The target is Immunity protein 53: MIVRGWSNGSPRLSGAGYGLRLSAADRDQHFRREWTFVEIDLGPYGMTNVALSASFWRTCIELRCADVGHWLVAQQLAPWPKGAPPHLNLEHLGDARFRLTNQK

The starting antibody Fv, with heavy and light chains each numbered sequentially: VH: QVQLVQSGAEVKKPGASVKVSCKAFGYTSTHYRIHWVRQAPGQGLEWVGWIIMSDGSTNYAQKFQGRVTMTRDTSISTAYMELSRLRSDDTAVYYCARFVTGRGSLDIWGQGTMVTVSS VL: DIQMTQSPSSVSASVGDRVTIACRASESVSGFFNWYQQRPGKAPQLLIYAASTLQSGVPSRFSGSGSGTDFTLTINSLQPEDFATYYCQQNTKGKATFGGGTKLEIK

Folding the sequences together gives this model.
């Protein structure tokens, strides 16, 4: 699935304040309400856990994770100009496991 | 109804290898992960690694990297752990356990396999 | 690797007592944290996942709390079947680490 970079109002170069934003259709297709978190494979940067908040199932469809933010910075994809977030590939590997890659 | 049944106890000499099996019953999906955890006599639990049944992907604890190999045969719903170059401090009960990724927990455990390494 | 430090290593208590077991991670594990019970001669059993969520079939006298680095297991009104060893476990970054265990003995 194609996802967008997300940041809060004060993201940091450490990766704090970053994450991914999904569409409701992709959330409903690839995620289950019984999950408390998912795993994201960041390739050479290792695997990370991302909690699924109650708001993930409402209007704020965001996977908030500092390790994803660190990956975005390391890929030279973050920070980005306001209104121009990067587009990324989030591959569903089965169960609650995903892989994040840079979209060409 | 879901259970994990492990192979029987093994006695090995130092330098040998051991291969422990873990067969799943009552499963219909291959989208699960099997963890291996060992416990030396009188000691705590020590994580060895995991294997994903559907694609065979593995992750090993650094302590075991280079000595452990985890495999599976999906046709018989069985995971394997092979530990090589055994030494006396590898003497332990070896457990397999099902990991539920969305809950992050080991909810079903095998009965354990005692591996004894002695000269 | 993340180290998990459990305390106390053992505790003696009577039926009906309230017991608290602590676990500290060497770095933040957020809520990716579990508790297991192991009775003598048996495999471990899951008690609590996601720091505070009881596994199905676990009595309500068990509770978990904490986040980040500091976690607590509490047993209210201790029962004879609760005499076992308890392990904490972190599950972050595709790895797992157990605490050293806390043996709960009857007095």
């Amino acid at each position: 699935m194609i996802v967008r970079g997300w940041s809060n109002g004060s993201p940091r170069l450490s990766g704090a304040g970053y994450g991914l934003r999904l569409s409701a259709a992709d959330r409903d297709q690839h995620f289950r309400r019984e999950w408390t978190f998912v795993e994201i494979d960041l390739g050479p940067y290792g695997m990370t856990n991302v909690a699924l908040s109650a708001s993930f199932w409402r209007t704020c469809i965001e996977l908030r994770c500092a390790d994803v933010g660190h990956w975005l910075v390391a890929q030279q994809l973050a920070p980005w100009p306001k209104g121009a977030p990067p587009h990324l590939n989030l591959e569903h590997l089965g169960d609650a496991r995903f892989r994040l890659t840079n979209q060409k | 109804q879901v259970q994990l049944v492990q192979s029987g106890a093994e006695v090995k000499k130092p330098g040998a290898s051991v291969k422990v099996s873990c067969k799943a019953f009552g499963y219909t999906s291959t989208h699960y992960r099997i963890h291996w955890v060992r416990q030396a006599p009188g000691q705590g639990l020590e994580w060895v690694g995991w294997i994903i049944m559907s694609d065979g992907s593995t992750n090993y604890a650094q302590k075991f990297q280079g000595r452990v190999t985890m495999t599976r045969d999906t046709s018989i719903s069985t995971a394997y752990m092979e530990l090589s170059r055994l030494r006396s401090d590898d003497t332990a009960v070896y457990y397999c356990a099902r990991f539920v990724t969305g809950r992050g927990s080991l909810d079903i455990w095998g009965q354990g396999t005692m591996v004894t390494v002695s000269s | 690797d993340i180290q998990m430090t459990q305390s106390p290593s053992s505790v003696s208590a009577s039926v009906g007592d309230r017991v608290t077991i602590a676990c500290r991670a060497s770095e933040s594990v957020s809520g990716f944290f579990n508790w297991y019970q192991q009775r003598p001669g048996k495999a471990p059993q899951l008690l609590i996942y996601a720091a505070s969520t009881l596994q199905s079939g676990v009595p309500s006298r068990f509770s978990g709390s904490g986040s980040g680095t500091d976690f607590t297991l509490t047993i209210n009104s201790l029962q004879p079947e609760d005499f076992a060893t308890y392990y904490c476990q972190q599950n972050t970054k595709g790895k797992a680490t157990f605490g050293g265990g806390t043996k709960l003995e009857i007095k």

All structures and outcomes here are computed predictions, with nothing measured in a lab.

## Design 1

Q: What does light Asn91→Ser do in CDR-L3?

A: It is predicted to be tolerated, with no clear change. Asn91 makes a backbone hydrogen bond to target Asn49, whereas serine only grazes that residue, suggesting that the asparagine adds little. The starting design remains the parent sequence.

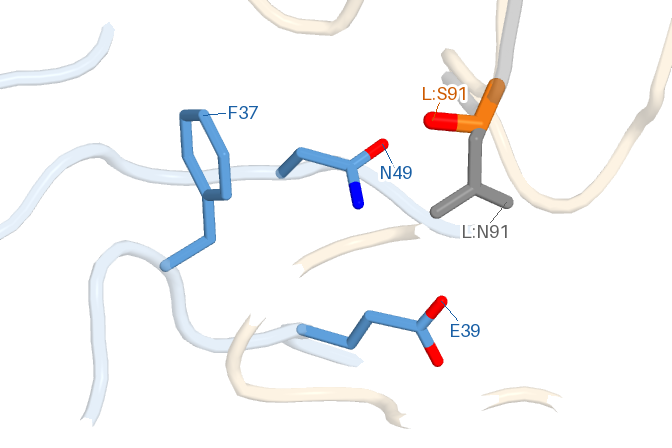
Light Asn91→Ser, with the old side chain gray, the new one orange, and target Phe37, Glu39 and Asn49 blue. The close-ups each come from a single predicted structure, whose polar contacts are dashed; only those that persist from model to model count as bonds in the text.

## Design 2

Q: How does heavy Asp55→Gln fare in CDR-H2?

A: It is expected to reduce affinity and is dropped. Asp55 only brushes target Arg97, but its negative charge may still attract that side chain in a way neutral glutamine cannot. The new complex is too uncertain to check this.

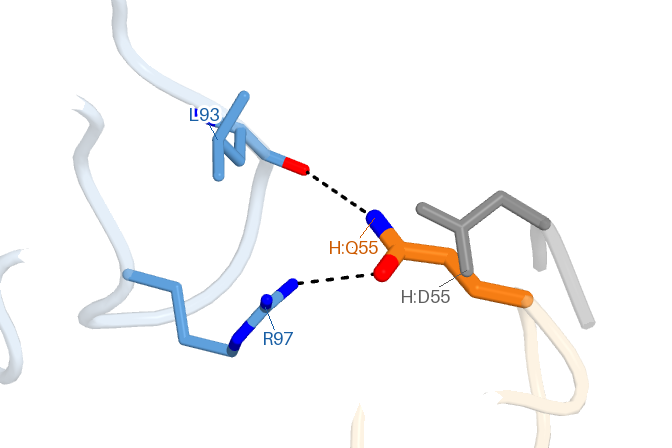
Heavy Asp55→Gln with target Leu93 and Arg97.

## Design 3

Q: What follows from heavy Thr101→Asn in CDR-H3?

A: The substitution is predicted to be severely damaging, so the parent sequence stands. Thr101 packs against target Glu39 and Ala96 and hydrogen-bonds to Asp95. No reliable arrangement emerges with asparagine, which is also polar but may lack the shape this site needs.

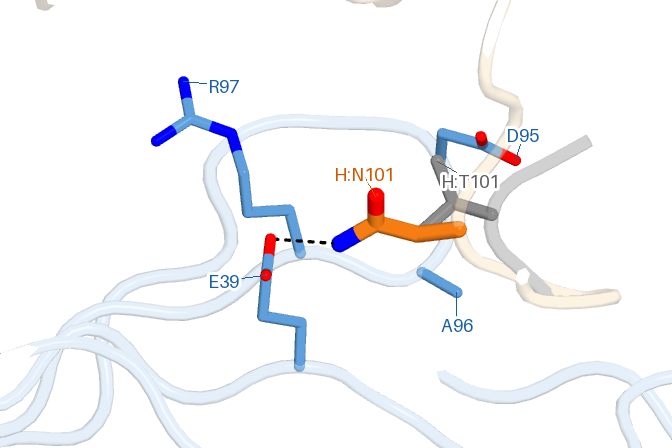
Heavy Thr101→Asn with target Glu39, Asp95, Ala96 and Arg97.

## Design 4

Q: What is the effect of light Lys93→Arg in CDR-L3?

A: It is expected to enhance affinity and enters the parent sequence. Arginine keeps both the backbone hydrogen bond to target Asn49 and the salt bridge with target Asp67, while light Ala50 gains contact with target Phe37. The broad guanidinium group may pair better with the carboxylate than lysine's amine does.

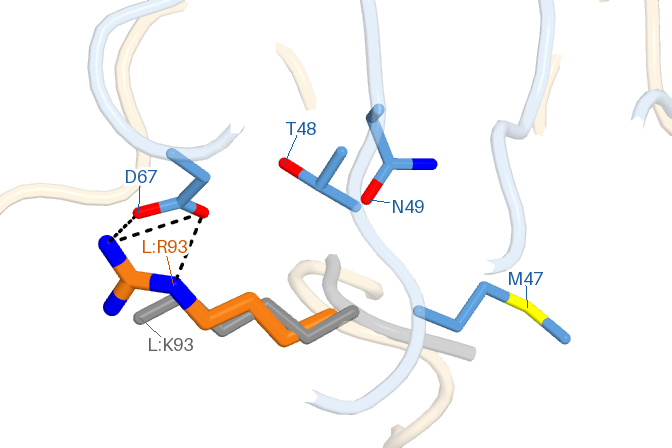
Light Lys93→Arg with target Met47, Thr48, Asn49 and Asp67.

## Design 5

Q: How does heavy Thr101→Leu compare with the parent sequence?

A: A large drop in affinity is expected, and threonine stays. Leucine is bulkier and has no hydroxyl to offer target Asp95, so it may fit poorly beside target Glu39 and Ala96. Its own contacts cannot be assigned with confidence.

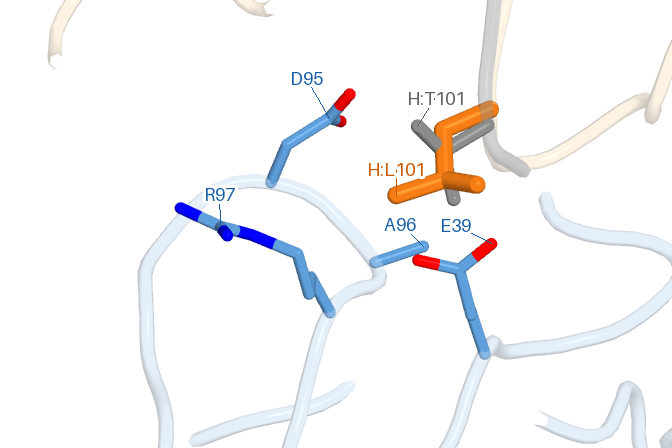
Heavy Thr101→Leu with target Glu39, Asp95, Ala96 and Arg97.

## Design 6

Q: What happens when heavy Phe99→Tyr in CDR-H3 accompanies light Arg93→Leu?

A: The pair is predicted to be highly damaging and is discarded. In the parent sequence, Phe99 scarcely reaches target Glu39, while Arg93 bonds to target Asn49 and Asp67. Leucine cannot form the salt bridge, a plausible cost, but the new complex is uncertain and neither substitution is isolated.

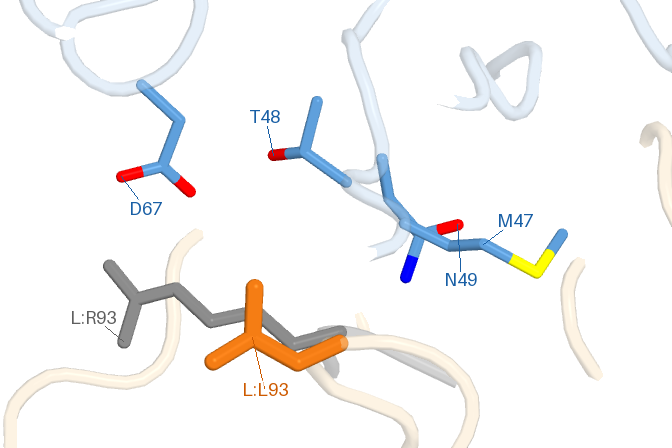
Light Arg93→Leu with target Met47, Thr48, Asn49 and Asp67.

## Design 7

Q: What comes of light Gly94→Gln in CDR-L3?

A: It is expected to reduce affinity sharply and is not kept. Glycine lightly touches target Met47 and Asn49. Glutamine hydrogen-bonds to target Glu39 and Asn49 and rests against Glu39 and Met47, and heavy Thr101 gains contact with target Arg97.

However, light Arg93 loses its backbone bond to target Asn49, and light Ala50 leaves target Phe37. The loop may depend on glycine's small size or flexibility more than it benefits from added contacts.

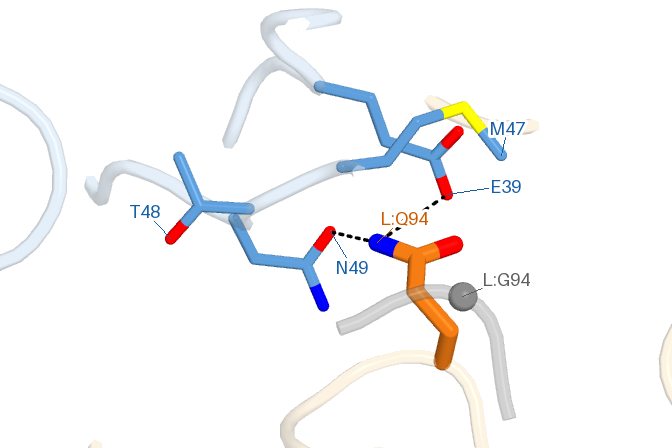
Light Gly94→Gln with target Glu39, Met47, Thr48 and Asn49.

## Design 8

Q: What does heavy Thr101→Tyr do?

A: It is predicted to be strongly damaging, leaving the parent sequence unchanged. A large ring probably cannot fit where threonine meets target Glu39, Asp95 and Ala96, although there is no dependable structure to confirm this.

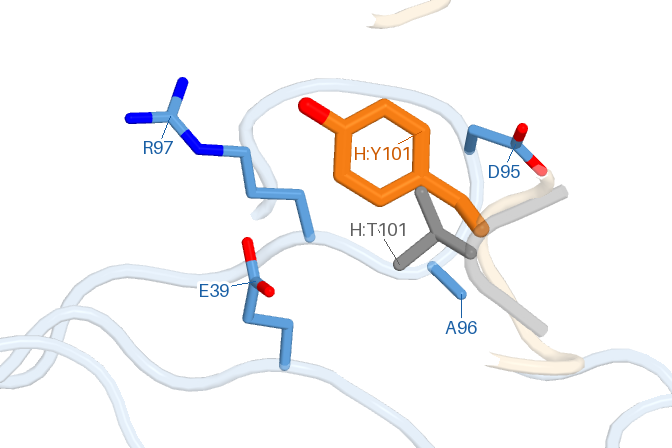
Heavy Thr101→Tyr with target Glu39, Asp95, Ala96 and Arg97.

## Design 9

Q: How does light Asn91→Tyr fare?

A: It is predicted to be advantageous and is carried forward. In the current parent sequence, Asn91 only skims target Asn49. Tyrosine lies against target Phe37 and Glu39, hydrogen-bonds to Glu39 and makes a backbone bond to Asn49. A ring with a polar tip seems well suited to this aromatic and acidic patch.

Elsewhere, heavy Asp55 gains a salt bridge with target Arg97, and heavy Thr101 shifts its packing from target Glu39 to Asp95. Light Phe32 reaches target Ala51, while light Ala50 loses target Phe37.

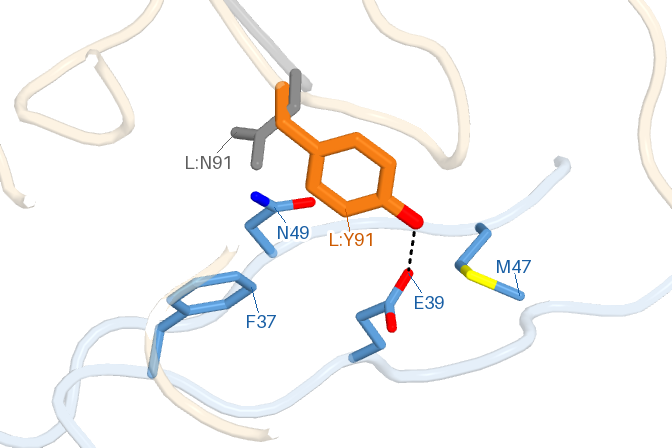
Light Asn91→Tyr with target Phe37, Glu39, Met47 and Asn49.

## Design 10

Q: What is the effect of light Tyr91→Phe?

A: It is expected to reduce affinity greatly, so tyrosine stays. Phenylalanine retains the backbone bond to target Asn49 but loses the hydrogen bond to Glu39 and the packing against Phe37 and Glu39. New light-chain contacts with target Thr36 and Val50 do not compensate. Only the hydroxyl has been removed, suggesting that it anchors the ring.

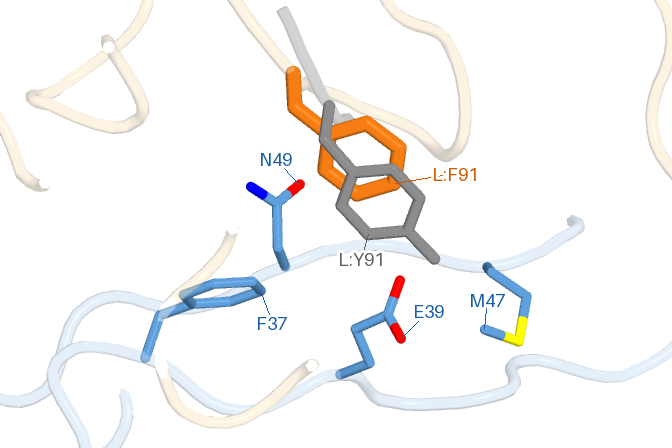
Light Tyr91→Phe with target Phe37, Glu39, Met47 and Asn49.

## Design 11

Q: What follows from heavy Gly104→Leu in CDR-H3?

A: The substitution is expected to enhance affinity and joins the parent sequence. Glycine hardly reaches target Phe37, whereas leucine sits against Phe37 and Asn49, and light Ala50 regains its contact with that ring.

Covering this surface apparently outweighs the losses: heavy Thr101 packing with target Asp95, light Phe32 packing with target Ala51, and a hydrogen bond from heavy Gly102 to target Thr36.

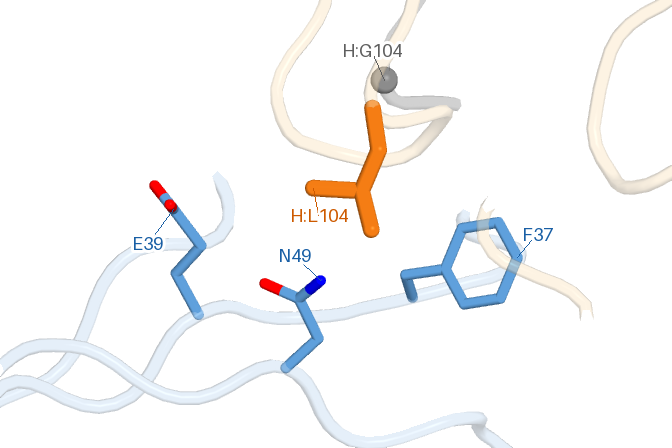
Heavy Gly104→Leu with target Phe37, Glu39 and Asn49.

## Design 12

Q: How does heavy Phe99→Met compare with the parent sequence?

A: It is predicted to be severely damaging and is dropped. Neither residue touches the target consistently, and heavy Gly102 even recovers its hydrogen bond to target Thr36, so the contacts do not explain the result. Phe99 may support the shape of CDR-H3 from within the antibody.

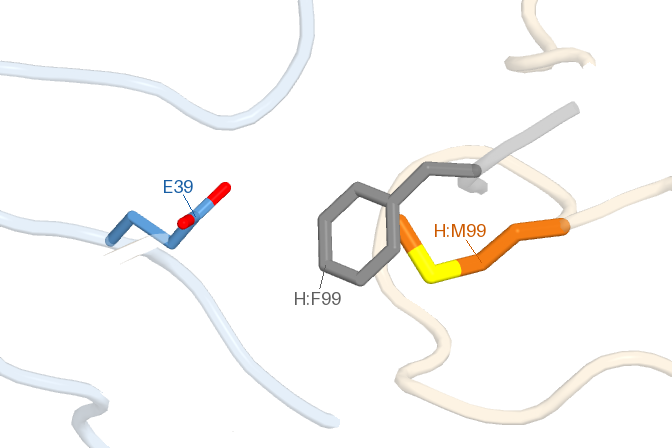
Heavy Phe99→Met with target Glu39.

## Design 13

Q: What happens with heavy Gly102→Val in CDR-H3 plus light Ala50→Val in CDR-L2?

A: Together they are expected to reduce affinity steeply, and neither is kept. Gly102 pairs its backbone with that of target Thr36 and Phe37, while Ala50 rests against Phe37. Branched side chains could crowd either close approach, but the antibody cannot be placed reliably and the two effects cannot be separated.

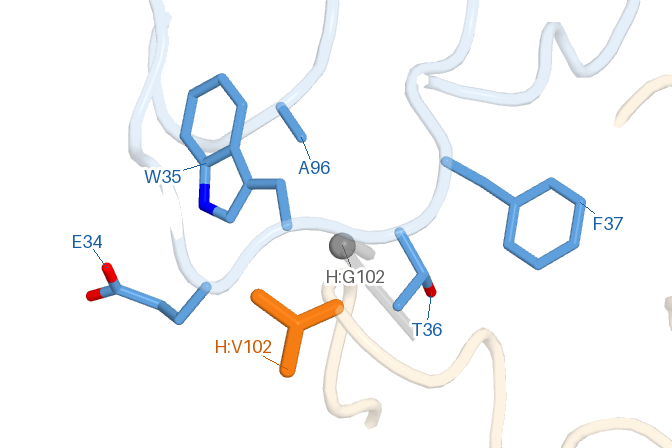
Heavy Gly102→Val with target Glu34, Trp35, Thr36, Phe37 and Ala96.

## Design 14

Q: What comes of heavy Thr101→Val?

A: It is predicted to be damaging, and threonine remains. Similar in shape, valine packs against target Asp95, Ala96 and Arg97, but loses threonine's hydrogen bond to Asp95 and its contact with Glu39. Light Tyr91 also stops packing against target Glu39, though heavy Trp50 gains target Met47. Alongside the other substitutions here, this suggests that both threonine's compact shape and its hydroxyl matter.

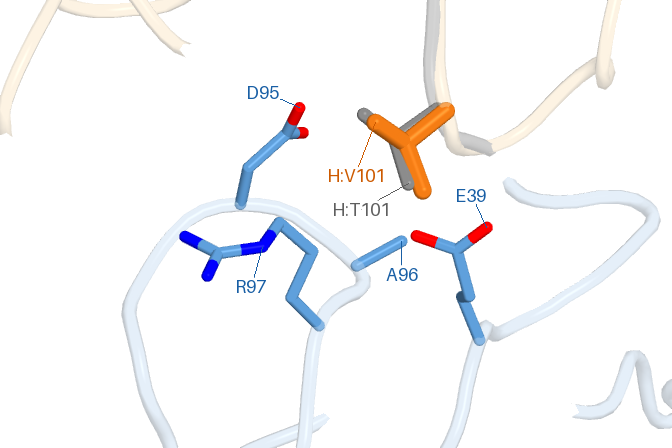
Heavy Thr101→Val with target Glu39, Asp95, Ala96 and Arg97.

## Design 15

Q: What does light Ala50→Leu do?

A: It is predicted to be highly damaging and is set aside. Alanine's methyl group meets target Phe37, and there may be no room for a larger side chain. The leucine complex is too uncertain to show this directly.

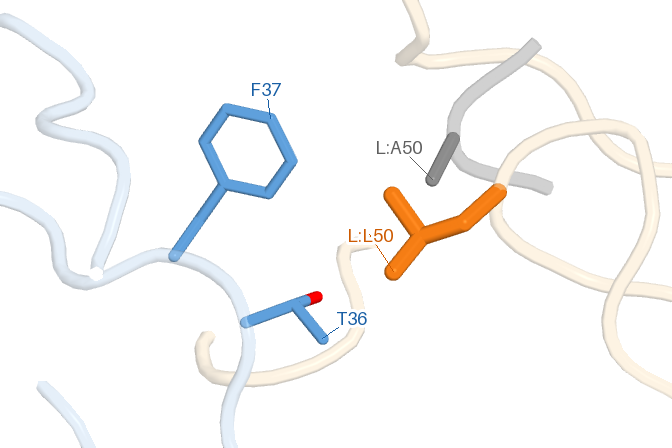
Light Ala50→Leu with target Thr36 and Phe37.

## Design 16

Q: How do light Gly31→Ile in CDR-L1 and light Thr53→Lys in CDR-L2 fare together?

A: The pair is predicted to be advantageous, and both are kept. Ile31 packs against target Phe37, which glycine only grazes. Lys53 reaches target Thr36, whereas Thr53 has no lasting contact. Both longer side chains extend the interface, and either or both could account for the gain.

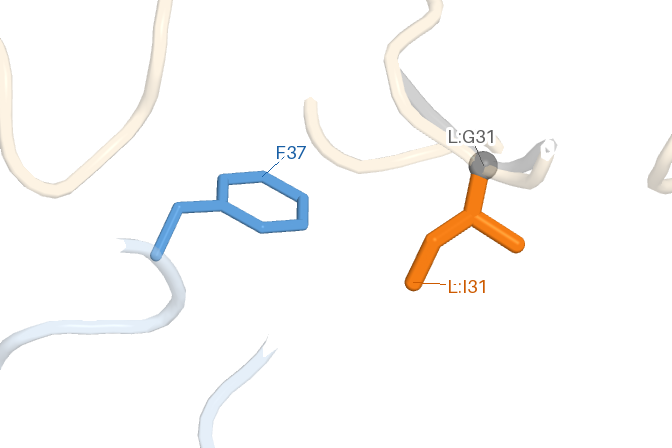
Light Gly31→Ile with target Phe37.

## The resulting design

The best design overall has this sequence: VH: QVQLVQSGAEVKKPGASVKVSCKAFGYTSTHYRIHWVRQAPGQGLEWVGWIIMSDGSTNYAQKFQGRVTMTRDTSISTAYMELSRLRSDDTAVYYCARFVTGRLSLDIWGQGTMVTVSS VL: DIQMTQSPSSVSASVGDRVTIACRASESVSIFFNWYQQRPGKAPQLLIYAASKLQSGVPSRFSGSGSGTDFTLTINSLQPEDFATYYCQQYTRGKATFGGGTKLEIK

It carries heavy Gly104→Leu and light Gly31→Ile, Thr53→Lys, Asn91→Tyr and Lys93→Arg. Its interface is confidently modelled, and its predicted binding is far better than that of the start.

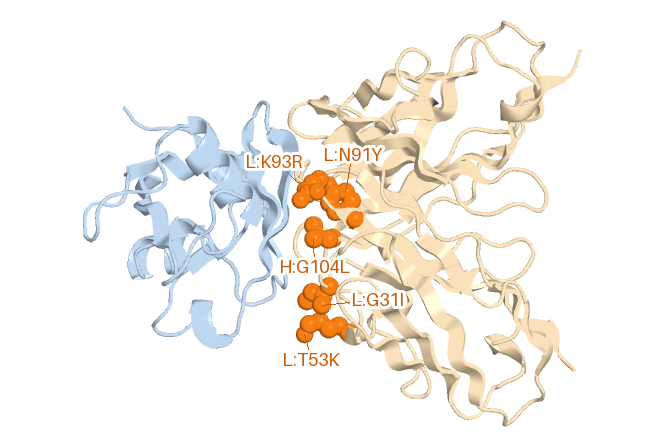
The final complex, with the target pale blue, the antibody pale orange and side chains that differ from the start as orange spheres.

## What this target wants

The predictions favor hydrophobic cover around target Phe37, supplied by heavy Leu104 and light Ile31, Phe32 and Ala50. Light Lys53 extends the contact to target Thr36, though its benefit cannot be separated from that of Ile31.

They also favor precisely placed polar groups: tyrosine at light 91 for target Glu39, threonine at heavy 101 for target Asp95, and the backbone of heavy Gly102 paired with target Thr36 and Phe37. Complementary charges complete the interface, with light Arg93 meeting target Asp67, heavy Arg33 meeting target Glu39, and heavy Asp55 meeting target Arg97, which heavy Ile52 also touches.

The predictions disfavor removing the hydroxyl at light 91 or heavy 101, neutralizing heavy Asp55, and adding bulk at heavy 101, light 50 or light 94. They also favor keeping heavy Phe99 despite its lack of steady target contact. Larger side chains appear to help where they reach open target surface while preserving the backbone pairing and the shape of the loops.